Interviewer: An asparagine on a helix of the target, the 50S ribosomal protein L7ae-like protein from Eubacteriales, touches both chains of our antibody Fv.

The target is: MDFKIRAGARVVGLKQSLRAIRDGLAAEVYLADDAQQSVRTPVLNLCAEKGIEPVHVPTMASLGKACGISVGASVAVSLKN

The starting design is: VH: DVQLQESGPGLVKPSQSLSLTCTVTGYSITSIGLLNWIRQFPGNKLEWMGYITYAGHTDYNPSLKSRISITRDTSKNQFFLQLNSVTTEDTATYYCAIRVASTTYWGQGTLVTVSA VL: DIVLTQSPTIMSVSPGEKVTLTCSASSSIDFGFLYWYQQKPGSSPKVWIYSESKLASGVPARFSGSGSGTSYSLTISSMEAEDAASYFCLQHGTGPFTFGGGTKLELK

How should I read the results?

Designer: Structures and binding effects alike come from computer models, with nothing measured. Antibody residues carry H: or L: for heavy or light chain and are numbered sequentially along each. Target residues, like that asparagine, Asn45, have no prefix. Each round builds on the best design so far, the baseline.

Interviewer: What happens with H:I32V/H:L34G/H:H57L?

Designer: H:Ile32 rests against Ala48, Gly51, Ile52 and Glu53, H:Leu34 against Leu44 and Asn45, and H:His57 against His56 while hydrogen-bonding to Asp33. The variant is predicted to bind far worse, and its placement is unreliable. Trimming two hydrophobic side chains may loosen the fit, but the replacements cannot be judged separately.

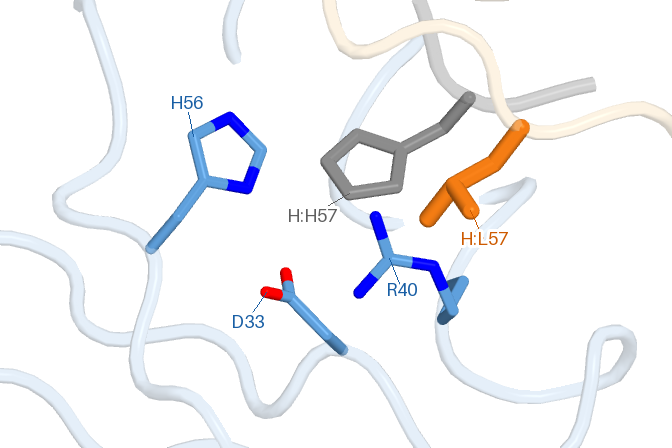
H:H57L near Asp33, Arg40 and His56, with the old side chain gray, the new one orange and target residues blue. Throughout, dashed lines are the polar contacts of just the one model drawn; a bond that most other predictions lack is treated as absent in the text.

Interviewer: And L:G95E, in CDR-L3?

Designer: L:Gly95 has no consistent target contact. This replacement is predicted to diminish binding greatly. No dependable pose emerges, so contacts cannot explain why glutamate fares poorly in this sequence.

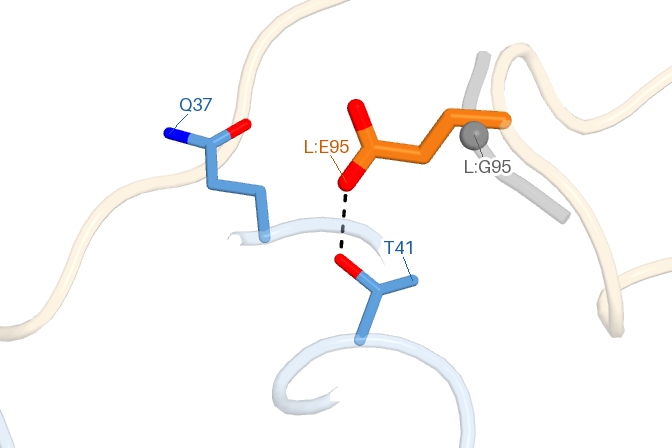
L:G95E near Gln37 and Thr41.

Interviewer: What about H:I32F?

Designer: The isoleucine covers the helix end and adjoining loop, around Ala48 and Ile52. Predicted binding is about unchanged, so the starting design remains the baseline. The ring adds Cys47 and Pro54 but leaves Gly51, and H:Arg99 gains a salt bridge to Glu49. Meanwhile H:His57 loses Asp33 and His56, and H:Tyr51 stops packing against Thr41. Gains and losses may cancel.

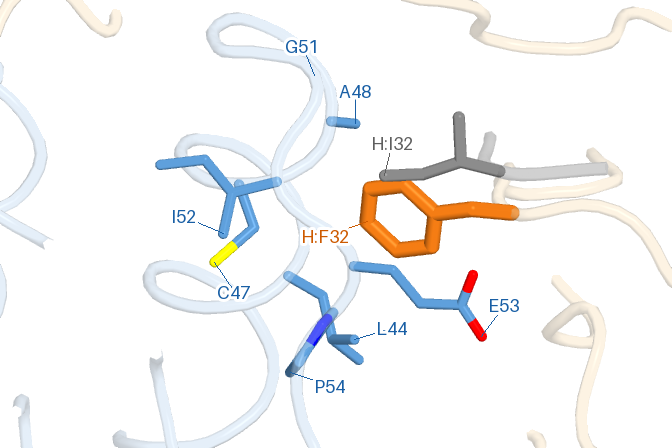
H:I32F beside Cys47, Ala48, Ile52, Glu53 and Pro54.

Interviewer: How does H:I32F/H:D59S/H:A101G fare?

Designer: Besides the isoleucine's contacts, H:Asp59 hydrogen-bonds to Gln37 and Thr41, and H:Ala101 shares a backbone hydrogen bond with Ala48. This is a better predicted binder and becomes the baseline. H:Phe32 again reaches Cys47 and Pro54, H:Ser59 lies against Gln37, and H:Gly101 keeps the backbone bond. Glu49 gains the H:Arg99 salt bridge and packing from L:Tyr50, though H:His57 again lets go and L:Phe97 leaves Asn45. Since phenylalanine alone is neutral, one or both smaller residues probably help, perhaps by letting the loops settle.

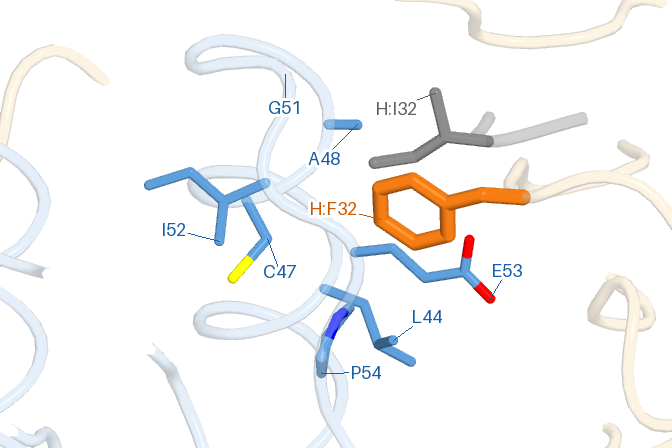
H:I32F against the patch around Cys47, Ala48, Ile52 and Pro54.

Interviewer: What does H:R99F/H:T104S do in CDR-H3?

Designer: H:Arg99 pairs with Glu49, while H:Thr104 has no lasting target contact. The pair is predicted to diminish binding sharply, leaving no trustworthy pose. Phenylalanine cannot form that salt bridge, a plausible cause, although the serine may contribute.

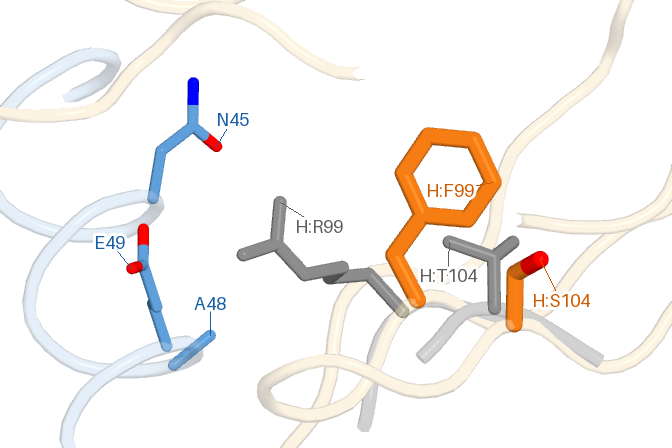
H:R99F/H:T104S near Asn45, Ala48 and Glu49.

Interviewer: And H:T53D/L:G32H/L:G93R?

Designer: The original residues only graze Leu44, Glu49 and Pro42, respectively. The result is a much poorer predicted binder, with uncertain placement. The glycine sites may lack room for such large side chains, and aspartate would bring charge near hydrophobic Leu44.

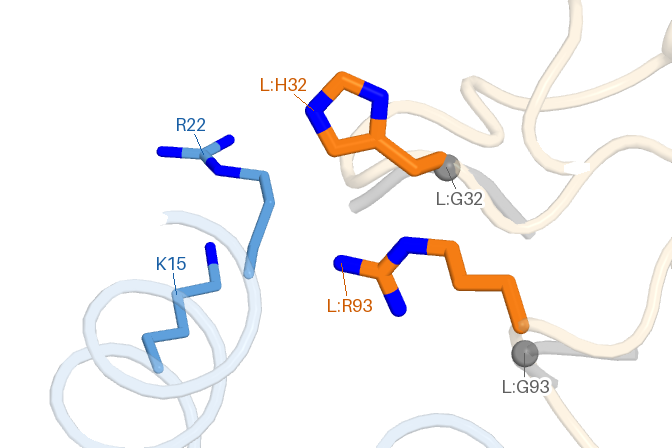
L:G93R/L:G32H overlaid on the baseline pose, with Lys15 and Arg22.

Interviewer: What comes of H:S59P/L:S51R/L:F97N?

Designer: H:Ser59 contacts Gln37, L:Ser51 brushes Glu49, and L:Phe97 leans on Thr41. This design is predicted to bind far worse, and its contacts cannot be assigned. Proline could strain the backbone, arginine could meet repulsion from Arg22 and Lys50, and asparagine gives up an aromatic surface.

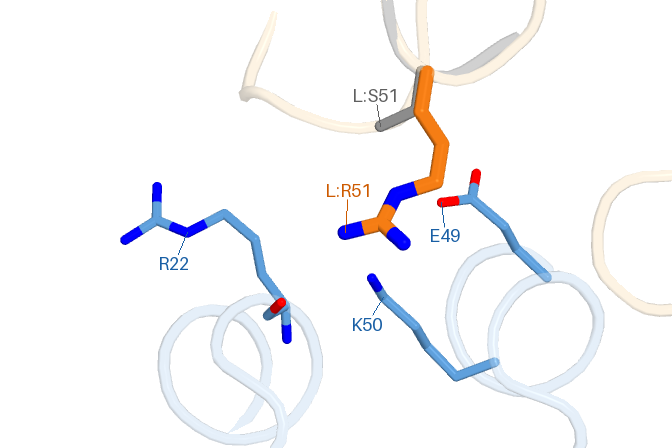
L:S51R overlaid on the baseline pose, near Arg22, Glu49 and Lys50.

Interviewer: How about the round with H:L34P/L:Y50I/L:G93S?

Designer: H:Leu34 meets Leu44, the framework residue L:Tyr50 lies against Glu49, and L:Gly93 lightly touches Pro42. Together the replacements are predicted to diminish binding severely. With no reliable pose, I can only suspect lost packing or a CDR-H1 distorted by proline.

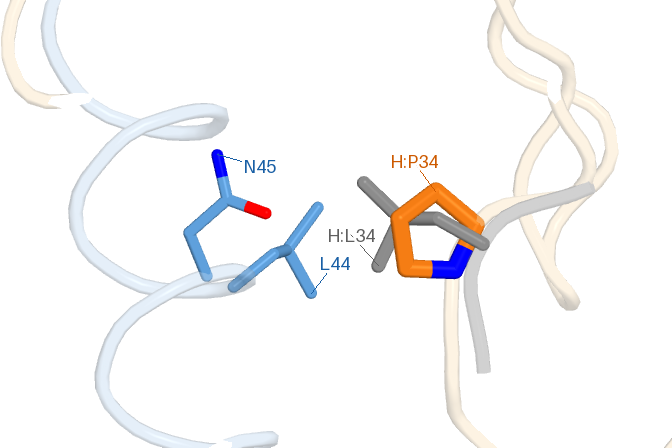
H:L34P overlaid on the baseline pose, beside Leu44 and Asn45.

Interviewer: And H:S102A/L:G32Y?

Designer: Both original residues skim Glu49. The variant is a far poorer predicted binder, without a settled pose. Both designs that enlarge L:Gly32 fare badly, suggesting tight space or a backbone shape needing glycine, but neither isolates that position.

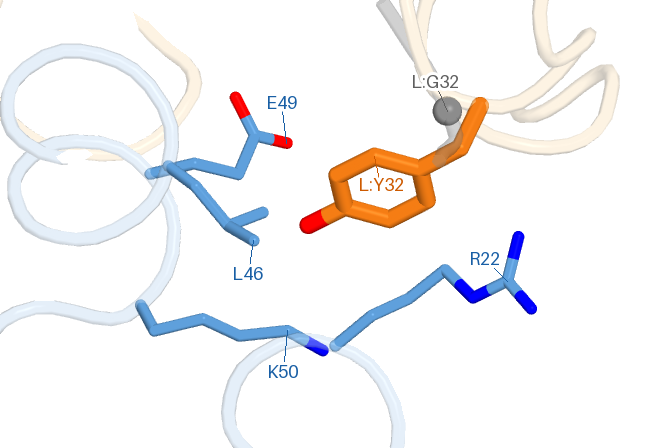
L:G32Y among Arg22, Leu46, Glu49 and Lys50.

Interviewer: What does L:H92N do?

Designer: L:His92 packs against Asn45 and forms a backbone hydrogen bond with it. The asparagine version is predicted to bind worse. Both interactions persist, and H:Ala55 even gains packing against His56, so the contacts do not explain the decline. The histidine ring may simply fit more snugly.

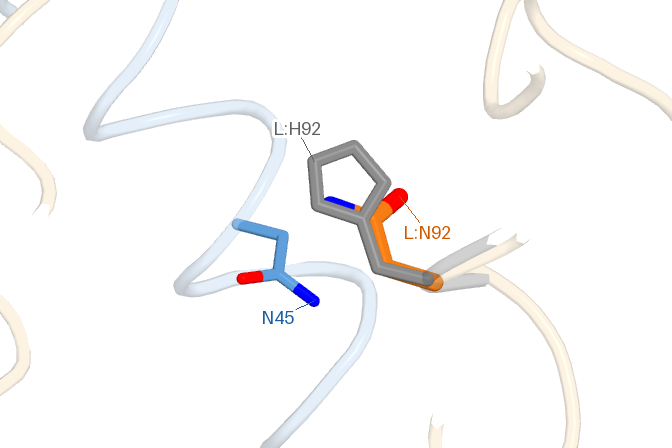
L:H92N beside Asn45.

Interviewer: What about H:F32Y/L:F31L/L:Y50V?

Designer: H:Phe32 covers the patch around Ile52, L:Phe31 lies against Lys15, Leu18, Arg19 and Arg22 on another helix, and L:Tyr50 meets Glu49. This combination is predicted to bind much worse, with no credible placement. Losing two light-chain rings may strip away packing, and the new hydroxyl may be awkward to accommodate.

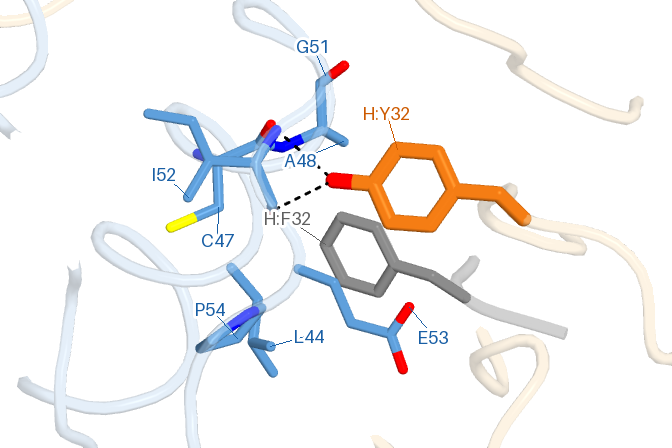
H:F32Y near Cys47, Ala48, Ile52, Glu53 and Pro54.

Interviewer: And H:A55R, in CDR-H2?

Designer: H:Ala55 scarcely reaches His56. The replacement is predicted to boost binding and joins the baseline. Arginine forms a salt bridge with Asp33 and packs against His56, the residues H:His57 once held. Its length and positive charge probably suit an acidic loop residue beyond alanine's reach, and here the gain belongs to a single replacement.

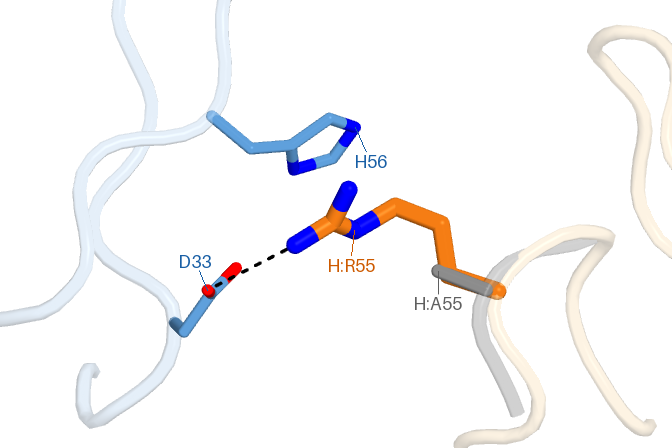
H:A55R with Asp33 and His56.

Interviewer: How does L:D30E fare?

Designer: L:Asp30 makes no stable target contact. The variant is predicted to bind about equally well and is not kept. The longer glutamate forms a salt bridge with Lys15, while L:His92 loses its packing against Asn45. These may offset each other, or the bridge may add little because water competes for both charges.

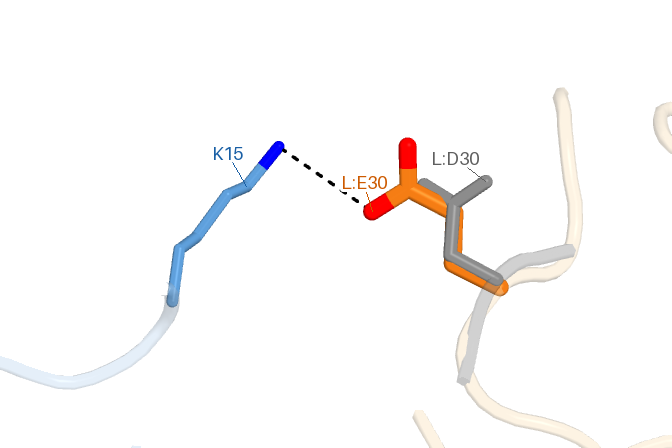
L:D30E beside Lys15.

Interviewer: What happens with H:F32Y/H:R55A/L:F97Y?

Designer: H:Phe32 occupies its patch around Ile52, H:Arg55 holds Asp33 and His56, and L:Phe97 touches Thr41 and Asn45 in this baseline. The design is a much poorer predicted binder, and its pose is unresolved. Alanine cannot keep the salt bridge, and the added hydroxyls could be costly to bury without partners.

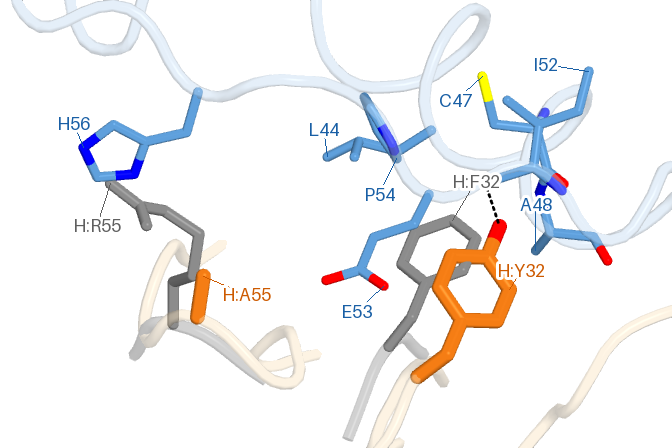
H:F32Y/H:R55A near Cys47, Ile52, Pro54 and His56.

Interviewer: And H:F32W/H:S102D?

Designer: The phenylalanine reaches from Cys47 to Pro54, and H:Ser102 just brushes Glu49. These replacements are predicted to diminish binding greatly. Tryptophan stays on the patch but trades Pro54 for Gly51, H:Asp102 grazes Ala48 and Glu49, and H:His57 loses a hydrogen bond to Arg40. An oversized ring, repulsion from Glu49, or both could be responsible.

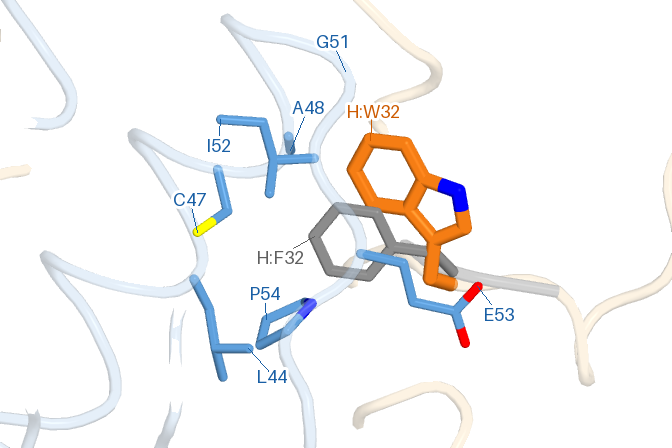
H:F32W beside Cys47, Ala48, Gly51, Ile52 and Pro54.

Interviewer: What comes of H:G101W/L:F31D/L:S51Y?

Designer: Here H:Gly101 lightly contacts Ala48 and Glu49, L:Phe31 rests on the helix around Leu18, and L:Ser51 skims Glu49. The variant is predicted to bind far worse and cannot be placed reliably. Aspartate might seem suited to Lys15, Arg19 and Arg22, but their long carbon stretches and Leu18 may favor a ring. The new aromatics could also crowd Glu49.

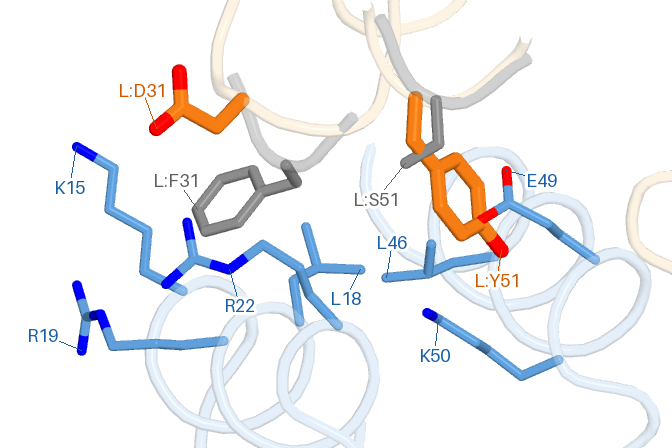
L:F31D/L:S51Y overlaid on the baseline pose, with Lys15, Leu18, Arg19, Arg22 and Glu49.

Interviewer: How about H:L35F/L:G95E?

Designer: Neither H:Leu35 nor L:Gly95 consistently touches the target. The pair is predicted to boost binding and enters the baseline. L:Glu95 hydrogen-bonds to Thr41 and packs against it, while H:Phe35 still has no steady contact. H:Tyr51 gives up packing against Thr41 and gains a hydrogen bond to Gln37, and H:Arg99 adds packing against Glu49.

The same glutamate alone is strongly unfavorable in the starting design, so its effect seems to depend on its surroundings. H:Phe35 may adjust the loops from within, or earlier replacements may help. H:D59S, for instance, removes a negative charge beside Thr41 that could repel glutamate. No variant separates these explanations.

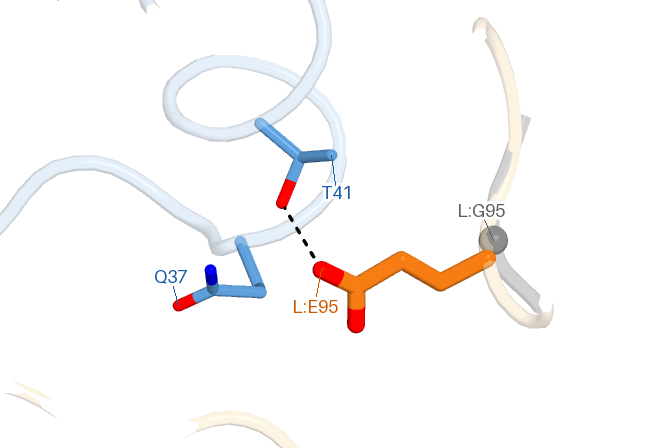
L:G95E with Gln37 and Thr41.

Interviewer: Which design is best overall?

Designer: The one carrying H:I32F/H:L35F/H:A55R/H:D59S/H:A101G/L:G95E, which is predicted to bind far better than the start.

Its sequence is: VH: DVQLQESGPGLVKPSQSLSLTCTVTGYSITSFGLFNWIRQFPGNKLEWMGYITYRGHTSYNPSLKSRISITRDTSKNQFFLQLNSVTTEDTATYYCAIRVGSTTYWGQGTLVTVSA VL: DIVLTQSPTIMSVSPGEKVTLTCSASSSIDFGFLYWYQQKPGSSPKVWIYSESKLASGVPARFSGSGSGTSYSLTISSMEAEDAASYFCLQHGTEPFTFGGGTKLELK

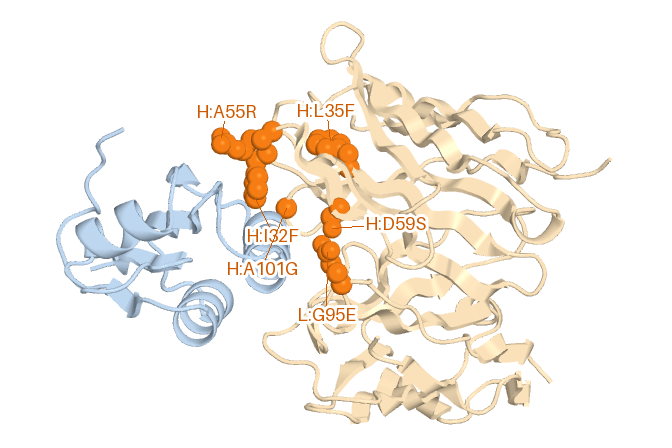
The whole final complex, with the target pale blue, the binder pale orange and side chains that differ from the start as orange spheres.

Interviewer: So what does this target want from a binder?

Designer: The predictions favor hydrophobic packing around the helix bearing Asn45. H:Phe32 covers its end and the following loop, H:Leu34 meets Leu44, L:Phe97 meets Thr41, and L:Phe33 spans Leu18, Pro42 and Leu46. L:Phe31 extends the coverage to Lys15, Leu18 and Arg19.

They also favor well-placed polar partners: H:Arg55 for Asp33, H:Tyr54 for His56, L:His92 for Asn45, and H:Arg99 for Glu49, supported by L:Tyr35 and L:Tyr50. Thr41 takes hydrogen bonds from H:Tyr51 and L:Glu95, with that glutamate favored only in the design that also has H:Ser59 and H:Phe35. H:Gly101 holds Ala48 through its backbone.

The warnings come mostly from combined replacements, so they are less certain. The predictions favor keeping L:Gly32, L:Ser51, L:Gly93 and H:Gly101 small, and keeping H:Phe32 over tyrosine or tryptophan. They argue against prolines at contact positions, an acidic residue beside Glu49, and removing the interface's rings or salt-bridging arginines.